# Substitutions in an antibody Fv against a Pseudoalteromonas DUF3775 protein

The target was a DUF3775 domain-containing protein from Pseudoalteromonas. Its site combined a largely hydrophobic helical surface with an adjoining charged loop.

Target sequence: MNKQQALAEFVTFGPHKAQALNILLSDNSAVSLAISKAMLSVVLAKYLSGEIDEDELENWAGFVELRDEVDCTLIEDYLYALNNPELMGGINLDSIGNMLKLIKG

Starting Fv: VH: EVQLVESGGGLVKPGGSLKLSCAASGFPFEDYSMSWVRQTPEKRLELVAHIRANRGRTYYPDTVKGRFTISRDNAKNTLYLQMSSLKSEDTAMYYCTRGKKYTFAMSYWGQGTTLTVSS VL: DIVMTQSHKFMSTSVGDRVSITCKASQDLLYFLAWYQQRPGQSPKLLIYSAKYRYTGVPDRFTGSGSGTDFTFTISSVQAEDLAVYYCQQSTILPVTFGGGTKLEIK

Predicted starting complex, target first:
Amino acid sequence: MNKQQALAEFVTFGPHKAQALNILLSDNSAVSLAISKAMLSVVLAKYLSGEIDEDELENWAGFVELRDEVDCTLIEDYLYALNNPELMGGINLDSIGNMLKLIKG
Amino acid sequence: EVQLVESGGGLVKPGGSLKLSCAASGFPFEDYSMSWVRQTPEKRLELVAHIRANRGRTYYPDTVKGRFTISRDNAKNTLYLQMSSLKSEDTAMYYCTRGKKYTFAMSYWGQGTTLTVSS
Amino acid sequence: DIVMTQSHKFMSTSVGDRVSITCKASQDLLYFLAWYQQRPGQSPKLLIYSAKYRYTGVPDRFTGSGSGTDFTFTISSVQAEDLAVYYCQQSTILPVTFGGGTKLEIK
Repeated sequence: MNKQQALAEFVTFGPHKAQALNILLSDNSAVSLAISKAMLSVVLAKYLSGEIDEDELENWAGFVELRDEVDCTLIEDYLYALNNPELMGGINLDSIGNMLKLIKG
Repeated sequence: EVQLVESGGGLVKPGGSLKLSCAASGFPFEDYSMSWVRQTPEKRLELVAHIRANRGRTYYPDTVKGRFTISRDNAKNTLYLQMSSLKSEDTAMYYCTRGKKYTFAMSYWGQGTTLTVSS
Repeated sequence: DIVMTQSHKFMSTSVGDRVSITCKASQDLLYFLAWYQQRPGQSPKLLIYSAKYRYTGVPDRFTGSGSGTDFTFTISSVQAEDLAVYYCQQSTILPVTFGGGTKLEIK
């Protein structure tokens, strides 16, 4: 998989995320990814199903916020809330379920 | 050659304000996230503010949130830190930094500018 | 916030010795860890990124290793100019955070 595919795999908690991470640790290419609402929906659904926990979702939000290579323009209000979870009463099944409904609605 | 040159430090009384500048050269400034990192007298390093290249989204730790404002002028290749309501614990050397793409290891640091907050 | 711990504030060594400096994180960093050298009176300088890769121009005697929460910085044969404070830094999430530093003294 190329670095573009590796970044997408890693940030969506894909089944090959360990291989993707190894590719991304290389310093020898520029790659960028715009996070779509569909990709955010995948991440939120993985939290709601229990595949990832609250800590993993919080770390995801901090990870993508830090990186210029990850363009969060399309999801910036949702990302802001995830990085400031007190604004939605914390990260839990109710607040993330509501966020997913807003994305789909 | 990449260069980052900080300026604007000085002595300020508690409650005062000061604006730091960082002149950047040798790279496409508008394409990079920039940060201010301070080093306290105890030699601890702390992120103080971060600004993304894309759309200028900012981040502040709780210790300075509401008191400090990071901004950039891409036409002038200059990064700023506006500081207000200064406290003695803000006394530090302030560094302008640029991170590597993706990994965000801080590969370039300026020489620093000193802020002293004292009665 | 991710807490970065360097348990030794000081380490003493001799020219030619091998020295290792440790850094522990309060949570998994996924290899997003950097090491910096700060010589007296100078700004920090990047040595190692992504836990194990040497930055451009960094001599081969400087290496990094580790993953997850436990990381090690090694100087294989210490030189006199290696007198400095060494810091680890995580860049997995904001805010990026630094260890407290380890001062390497040369006997």

Target Phe10, Leu21, Leu24, Leu25, Phe63 and Leu66 lay on the helices, and Arg67, Asp68 and Glu69 in the loop. Below, binder residues are marked VH or VL, and unmarked residues belong to the target. Numbering is sequential along each chain. All structures and binding outcomes were computed, and none was measured.

## Variant 1: VH Tyr102Phe

In CDR-H3, VH Tyr102 lay against Leu7, Leu24 and Glu69, while its backbone hydrogen-bonded to Arg67 and Glu69. In the prediction, phenylalanine made the binder stickier toward the target, and it was kept. The backbone bonds survived, and the ring now met Leu24, Phe63 and Arg67. Losing the hydroxyl probably let it settle among the hydrophobic side chains.

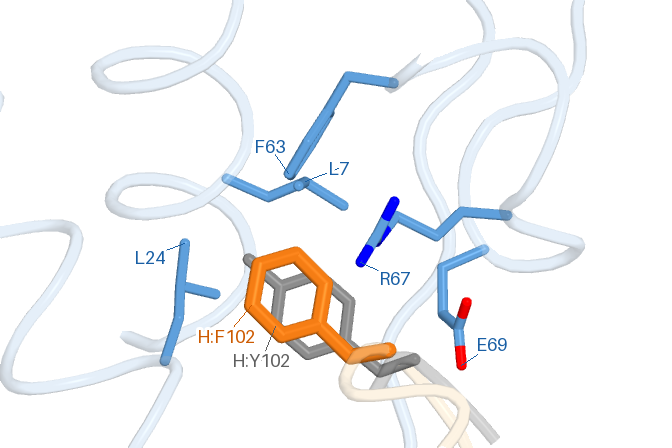
VH Tyr102Phe, with the old side chain gray, the new one orange, and target Leu7, Leu24, Phe63, Arg67 and Glu69 blue. Throughout, dashed lines are the polar contacts of just the one model drawn; only those that persist from model to model count as bonds in the text.

## Variant 2: VH Lys101Leu, VL Phe32Tyr, VL Tyr49Trp

VH Lys101 rested on Glu69, VL Phe32 in CDR-L1 contacted Leu21, Leu25, Phe63 and Arg67, and framework VL Tyr49 grazed Asn28. Think of leucine, tyrosine and tryptophan, respectively, as a large predicted downgrade to binding. The complex could not be modeled reliably, leaving no contacts from which to assign blame, and the set was dropped.

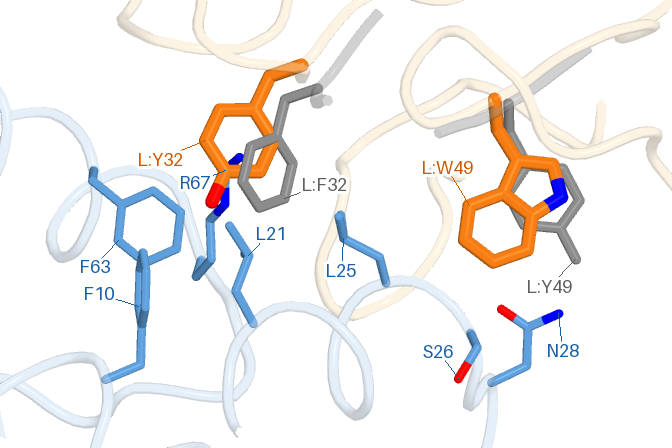
VL Phe32Tyr and VL Tyr49Trp with target Leu21, Leu25, Asn28, Phe63 and Arg67.

## Variant 3: VH Asn54Val, VH Phe102Leu, VL Thr92Phe

VH Asn54 hydrogen-bonded to Asp71, VH Phe102 sat against Leu24, Phe63 and Arg67, and the VL Thr92 backbone bonded to Arg67. Per the model, these substitutions probably left recognition intact, and the best design so far stood. VH Val54 lost the hydrogen bond and VH Leu102 no longer reached Phe63, but VL Phe92 picked up Asn59 and Phe63. Gains and losses may have canceled.

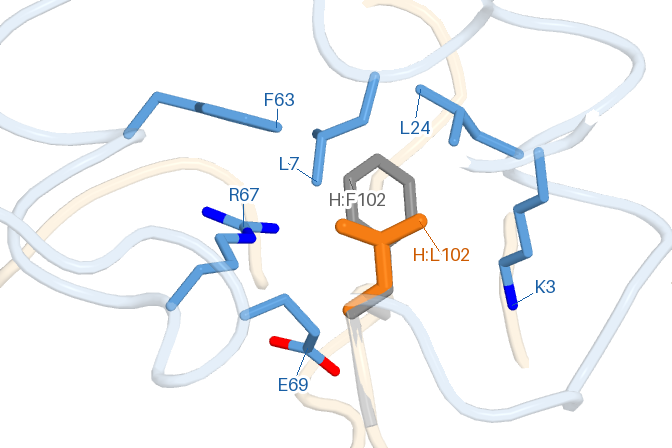
VH Phe102Leu with target Leu24, Phe63, Arg67 and Glu69.

## Variant 4: VH Ser33Tyr, VL Ser50Met

VH Ser33 in CDR-H1 held Asp68 through backbone and side-chain hydrogen bonds, while VL Ser50 in CDR-L2 brushed Leu25. Modeled together, tyrosine and methionine appeared to impair binding and were discarded. VL Met50 reached Leu21 and Leu25, but VL Leu30 lost Leu21, and VH Tyr33 merely leaned on Asp68. Packing was probably a poor replacement for hydrogen bonds to a carboxylate.

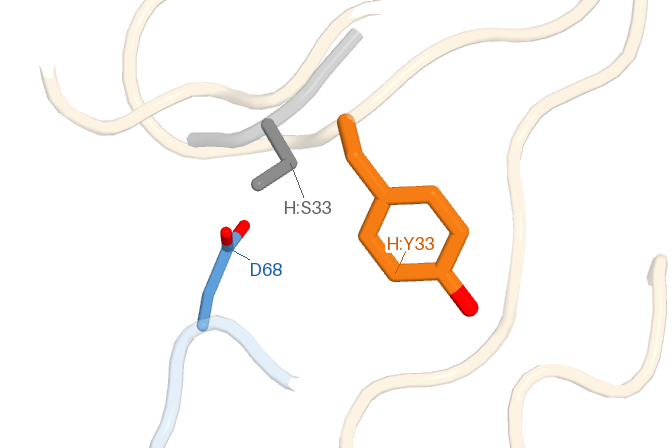
VH Ser33Tyr with target Asp68.

## Variant 5: VH Arg55Asn

In CDR-H2, VH Arg55 touched Thr73 and formed a salt bridge with Glu76. Asparagine left the modeled binder about as sticky as before and was not adopted. It made no lasting target contact, although VH Asn54 gained a bond to the Asp68 backbone. The salt bridge seemed either to contribute little or to be easily compensated.

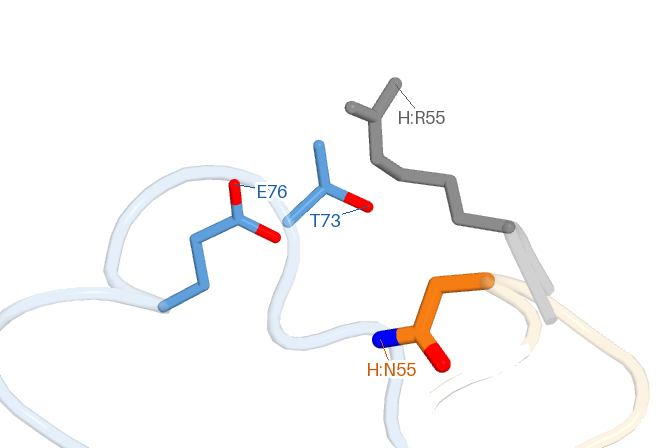
VH Arg55Asn with target Thr73 and Glu76.

## Variant 6: VL Phe32Tyr

VL Phe32 sat among Leu21, Leu25, Phe63 and Arg67, and tyrosine added only a hydroxyl. This amounted to a severe downgrade in predicted binding and was rejected. No dependable complex emerged, but burying a polar group in this snug, greasy patch could have been costly. The substitution alone was enough for a loss like that of variant 2.

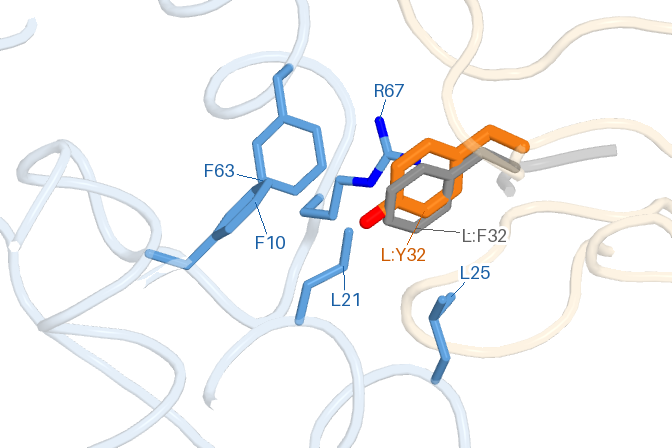
VL Phe32Tyr with target Phe10, Leu21, Leu25, Phe63 and Arg67.

## Variant 7: VH Lys101Ile

VH Lys101 in CDR-H3 lay along Glu69. According to the model, isoleucine probably impaired recognition, so lysine stayed. Isoleucine still touched Glu69, but VH Ala53 lost its backbone bond to Asp68. A flexible, positive side chain may have suited this acidic loop better than a branched hydrocarbon.

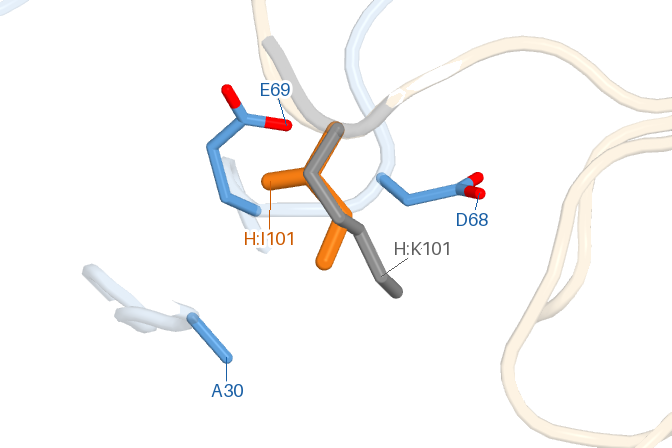
VH Lys101Ile with target Ala30, Asp68 and Glu69.

## Variant 8: VL Tyr31His, VL Phe32Met, VL Thr92Ala

VL Tyr31 covered Leu25, VL Phe32 occupied the adjacent hydrophobic patch, and VL Thr92 bonded through its backbone to Arg67. When modeled, histidine, methionine and alanine appeared to impair binding greatly, and none was retained. Without a trustworthy binding arrangement, the cause remained uncertain, though losing the VL Phe32 ring was a plausible one given that position's sensitivity.

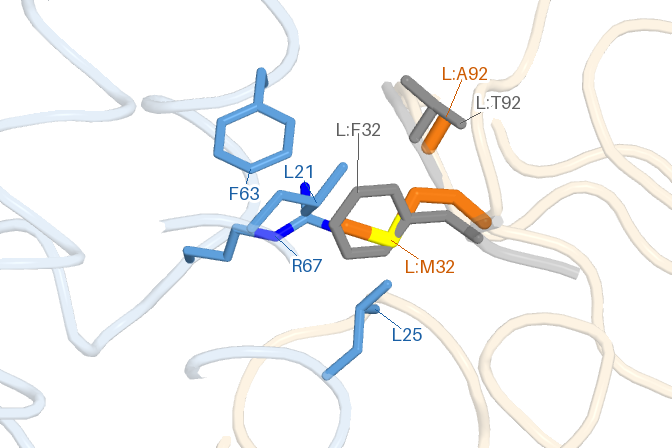
VL Phe32Met and VL Thr92Ala, laid onto the earlier design's pose, with target Leu21, Leu25, Phe63 and Arg67.

## Variant 9: VH Arg52Lys, VL Thr92Phe

VH Arg52 in CDR-H2 hydrogen-bonded to the backbones of Val64, Glu65, Arg67 and Val70, whereas VL Thr92 in CDR-L3 offered only its backbone bond to Arg67. Lysine and phenylalanine rendered the binder stickier in the calculation, and both were carried forward.

VH Lys52 kept the bonds except that to Val64. VL Phe92 preserved its backbone bond and added packing against Asn59 and Phe63, while VL Val96 lost Leu66. The added aromatic surface may have outweighed the losses, although neither substitution was tested alone.

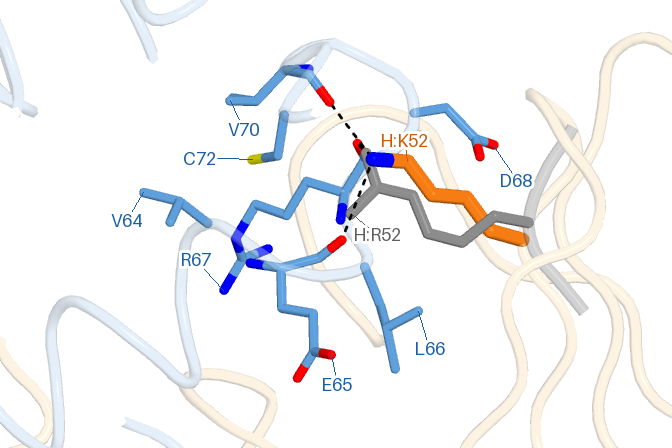
VH Arg52Lys with target Val64, Glu65, Arg67 and Val70.

## Variant 10: VL Ser91Gly, VL Phe92Tyr, VL Ile93Leu

The backbones of VL Ser91 and VL Phe92 held Arg67. VL Phe92 and VL Ile93 both touched Asn59 and Phe63, and the isoleucine also covered Gly62. Think of glycine, tyrosine and leucine here as a predicted upgrade, which became the best design so far.

Both backbone bonds persisted, VL Tyr92 stayed on Phe63, and VL Leu93 kept the same partners. Elsewhere VH Phe102 gained Leu21 and VH Lys100 lost its bond to Asn28. These small shifts did not clearly explain the gain.

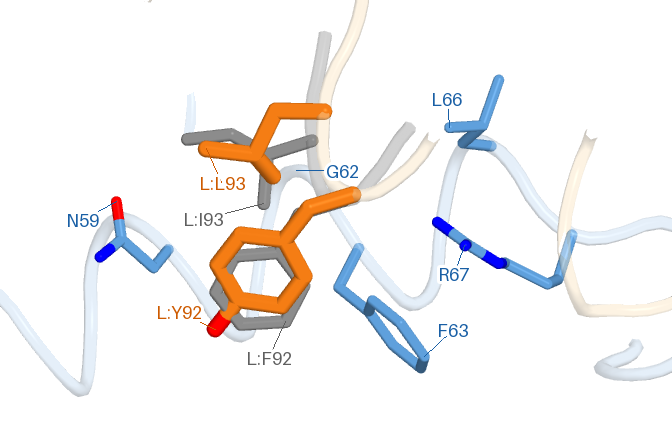
VL Ile93Leu and VL Phe92Tyr with target Asn59, Gly62, Phe63 and Arg67.

## Variant 11: VH Asp31Val, VL Tyr53His, VL Tyr92Trp

VH Asp31 skimmed Asp68, VL Tyr53 in CDR-L2 lay over Leu25 and Ser26, and VL Tyr92 contacted Phe63. Per the model, this trio probably weakened recognition, and it was set aside. VH Val31 remained marginal and VL Trp92 additionally reached Phe10, but VL His53 had no stable contact. Uncovering Leu25 and Ser26 may have cost more than tryptophan returned.

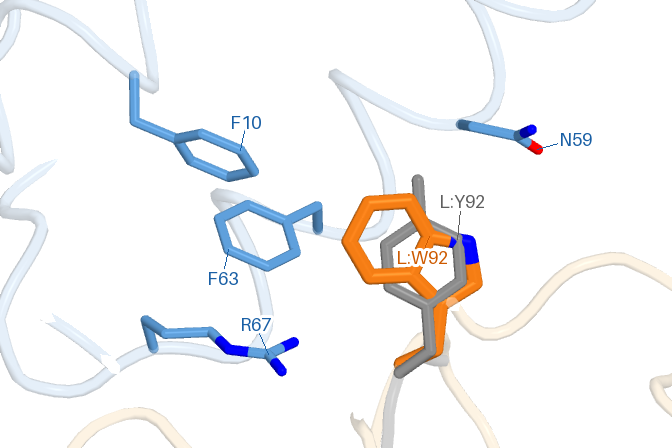
VL Tyr92Trp with target Phe10, Asn59, Phe63 and Arg67.

## Variant 12: VH Arg55Gln, VH Phe102Met, VL Tyr49Gly

By now VH Arg55 only grazed Thr73, and VL Tyr49 grazed Leu25 and Ser26, while VH Phe102 nestled against Phe10, Leu21, Leu24 and Phe63. The modeled combination appeared to impair binding and was not kept. VH Gln55 and VL Gly49 made no persistent contacts, and VH Met102 traded Phe10 and Leu21 for Leu7 and Glu69. A flexible chain perhaps filled that space less well than a ring, though glycine could also have loosened the framework.

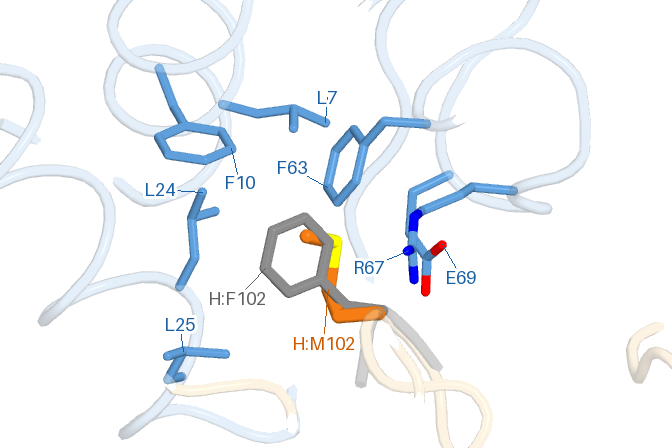
VH Phe102Met with target Leu7, Phe10, Leu24, Phe63 and Glu69.

## Variant 13: VL Ser50Ile

VL Ser50 now touched Leu25 and hydrogen-bonded to its backbone. Isoleucine made the binder less sticky in the prediction, so serine remained. The new side chain met Leu25 but could not supply the bond. VL Leu30 also lost Phe10 and Leu21, and VL Tyr31 lost Leu25, suggesting that added bulk displaced CDR-L1.

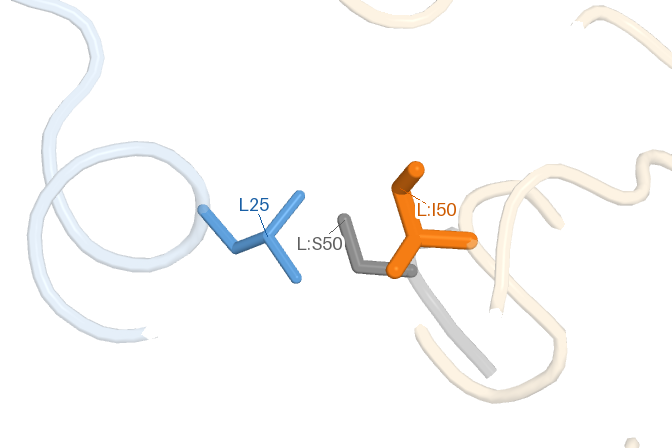
VL Ser50Ile with target Leu25.

## Variant 14: VH Asn54Val, VH Phe104Tyr, VL Val96Phe

VH Asn54 scarcely reached Asp68, VH Phe104 in CDR-H3 rested on Leu66, and VL Val96 in CDR-L3 had no consistent target partner. Together, valine, tyrosine and phenylalanine were a large upgrade to computed binding, and all were kept.

VH Tyr104 hydrogen-bonded to the backbones of Leu66 and Asp68 while contacting Leu66 and Arg67. VL Phe96 reached Leu66, and VH Val54 settled against Asp68. A hydroxyl with backbone partners and fuller burial of Leu66 were both plausible contributors, but their shares could not be separated.

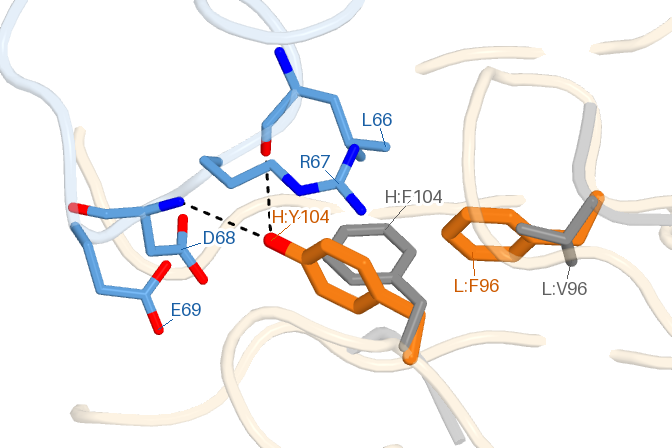
VH Phe104Tyr and VL Val96Phe with target Leu66, Arg67, Asp68 and Glu69.

## Variant 15: VH Lys101Thr, VH Tyr104Lys, VL Leu94Ile

VH Lys101 lightly touched Glu69, VH Tyr104 held the Leu66 and Asp68 backbones, and VL Leu94 lay on Leu66. By the model's account, these substitutions probably impaired recognition, and they were dropped.

VH Thr101 hydrogen-bonded to Glu69, VH Lys104 formed a salt bridge with Asp68, and VL Ile94 kept Leu66. However, the bond to the Asp68 backbone disappeared, as did the contacts of VH Ala53 and VH Val54 with that residue. The new polar pairings apparently did not repay this looser fit.

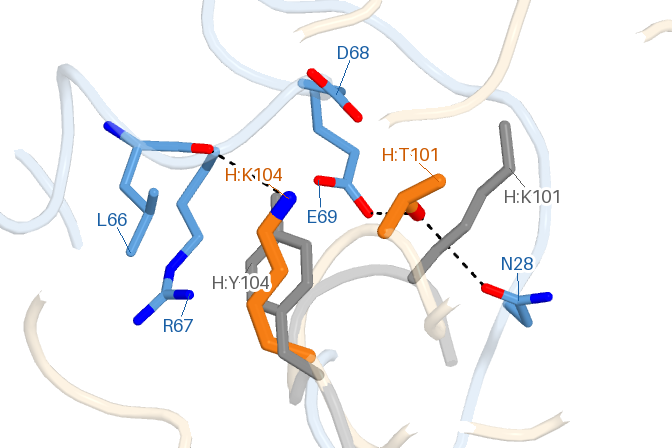
VH Tyr104Lys and VH Lys101Thr with target Leu66, Arg67, Asp68 and Glu69.

## Variant 16: VH Lys52Gly, VH Tyr104Trp, VL Leu94Val

VH Lys52 bonded to the Glu65 backbone, VH Tyr104 to those of Leu66 and Asp68, and VL Leu94 contacted Leu66. Modeled here were glycine, tryptophan and valine, which appeared to weaken binding and were not adopted. VH Trp104 and VL Val94 preserved the packing, but those hydrogen bonds vanished, as did the one from VH Ser33 to Asp68. New contacts from VH Arg55 and VH Arg57 seemingly failed to compensate.

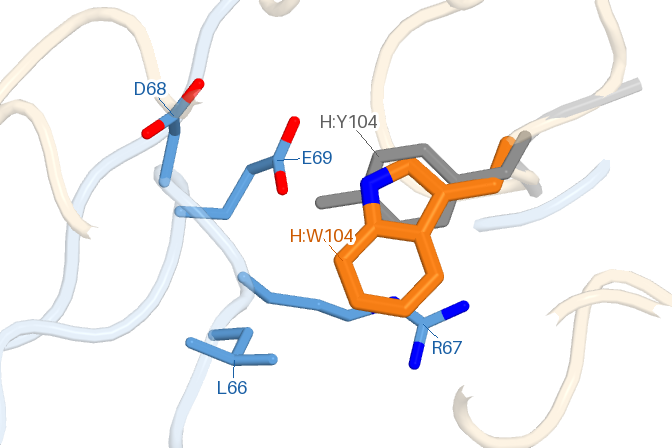
VH Tyr104Trp with target Leu66, Arg67, Asp68 and Glu69.

## The resulting design

Variant 14 was the best overall, with a confidently modeled interface and far better predicted binding than the start. It carried Arg52Lys, Asn54Val, Tyr102Phe and Phe104Tyr in VH, and Ser91Gly, Thr92Tyr, Ile93Leu and Val96Phe in VL.

Final Fv: VH: EVQLVESGGGLVKPGGSLKLSCAASGFPFEDYSMSWVRQTPEKRLELVAHIKAVRGRTYYPDTVKGRFTISRDNAKNTLYLQMSSLKSEDTAMYYCTRGKKFTYAMSYWGQGTTLTVSS VL: DIVMTQSHKFMSTSVGDRVSITCKASQDLLYFLAWYQQRPGQSPKLLIYSAKYRYTGVPDRFTGSGSGTDFTFTISSVQAEDLAVYYCQQGYLLPFTFGGGTKLEIK

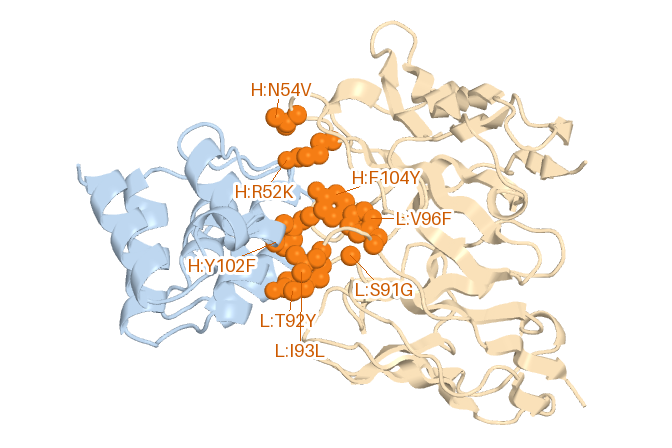
The final complex, with the target pale blue, the binder pale orange, and side chains differing from the start as orange spheres.

## What this target wants

On the helical patch around Leu21, Leu24, Leu25 and Phe63, the predictions favored phenylalanine at VH 102 and VL 32. Nearby, the preferred combinations placed an aromatic ring at VL 92 and leucine at VL 93 against Phe63, with VL Leu94 and VL Phe96 covering Leu66.

Around the charged loop, they favored hydrogen bonds: VH Ser33 to Asp68, VH Lys52 and VH Tyr104 to the target backbone, and the backbones of VH 102, VL 91 and VL 92 to Arg67. Lysine was preferred at VH 101, whereas the VH Arg55 salt bridge looked dispensable.

The predictions argued most strongly against a hydroxyl on the VL 32 ring. They also disfavored bulk at VL 50, a hydrophobic replacement for VH Lys101, and combinations that gave up hydrogen bonds to Asp68, even when these added contacts elsewhere.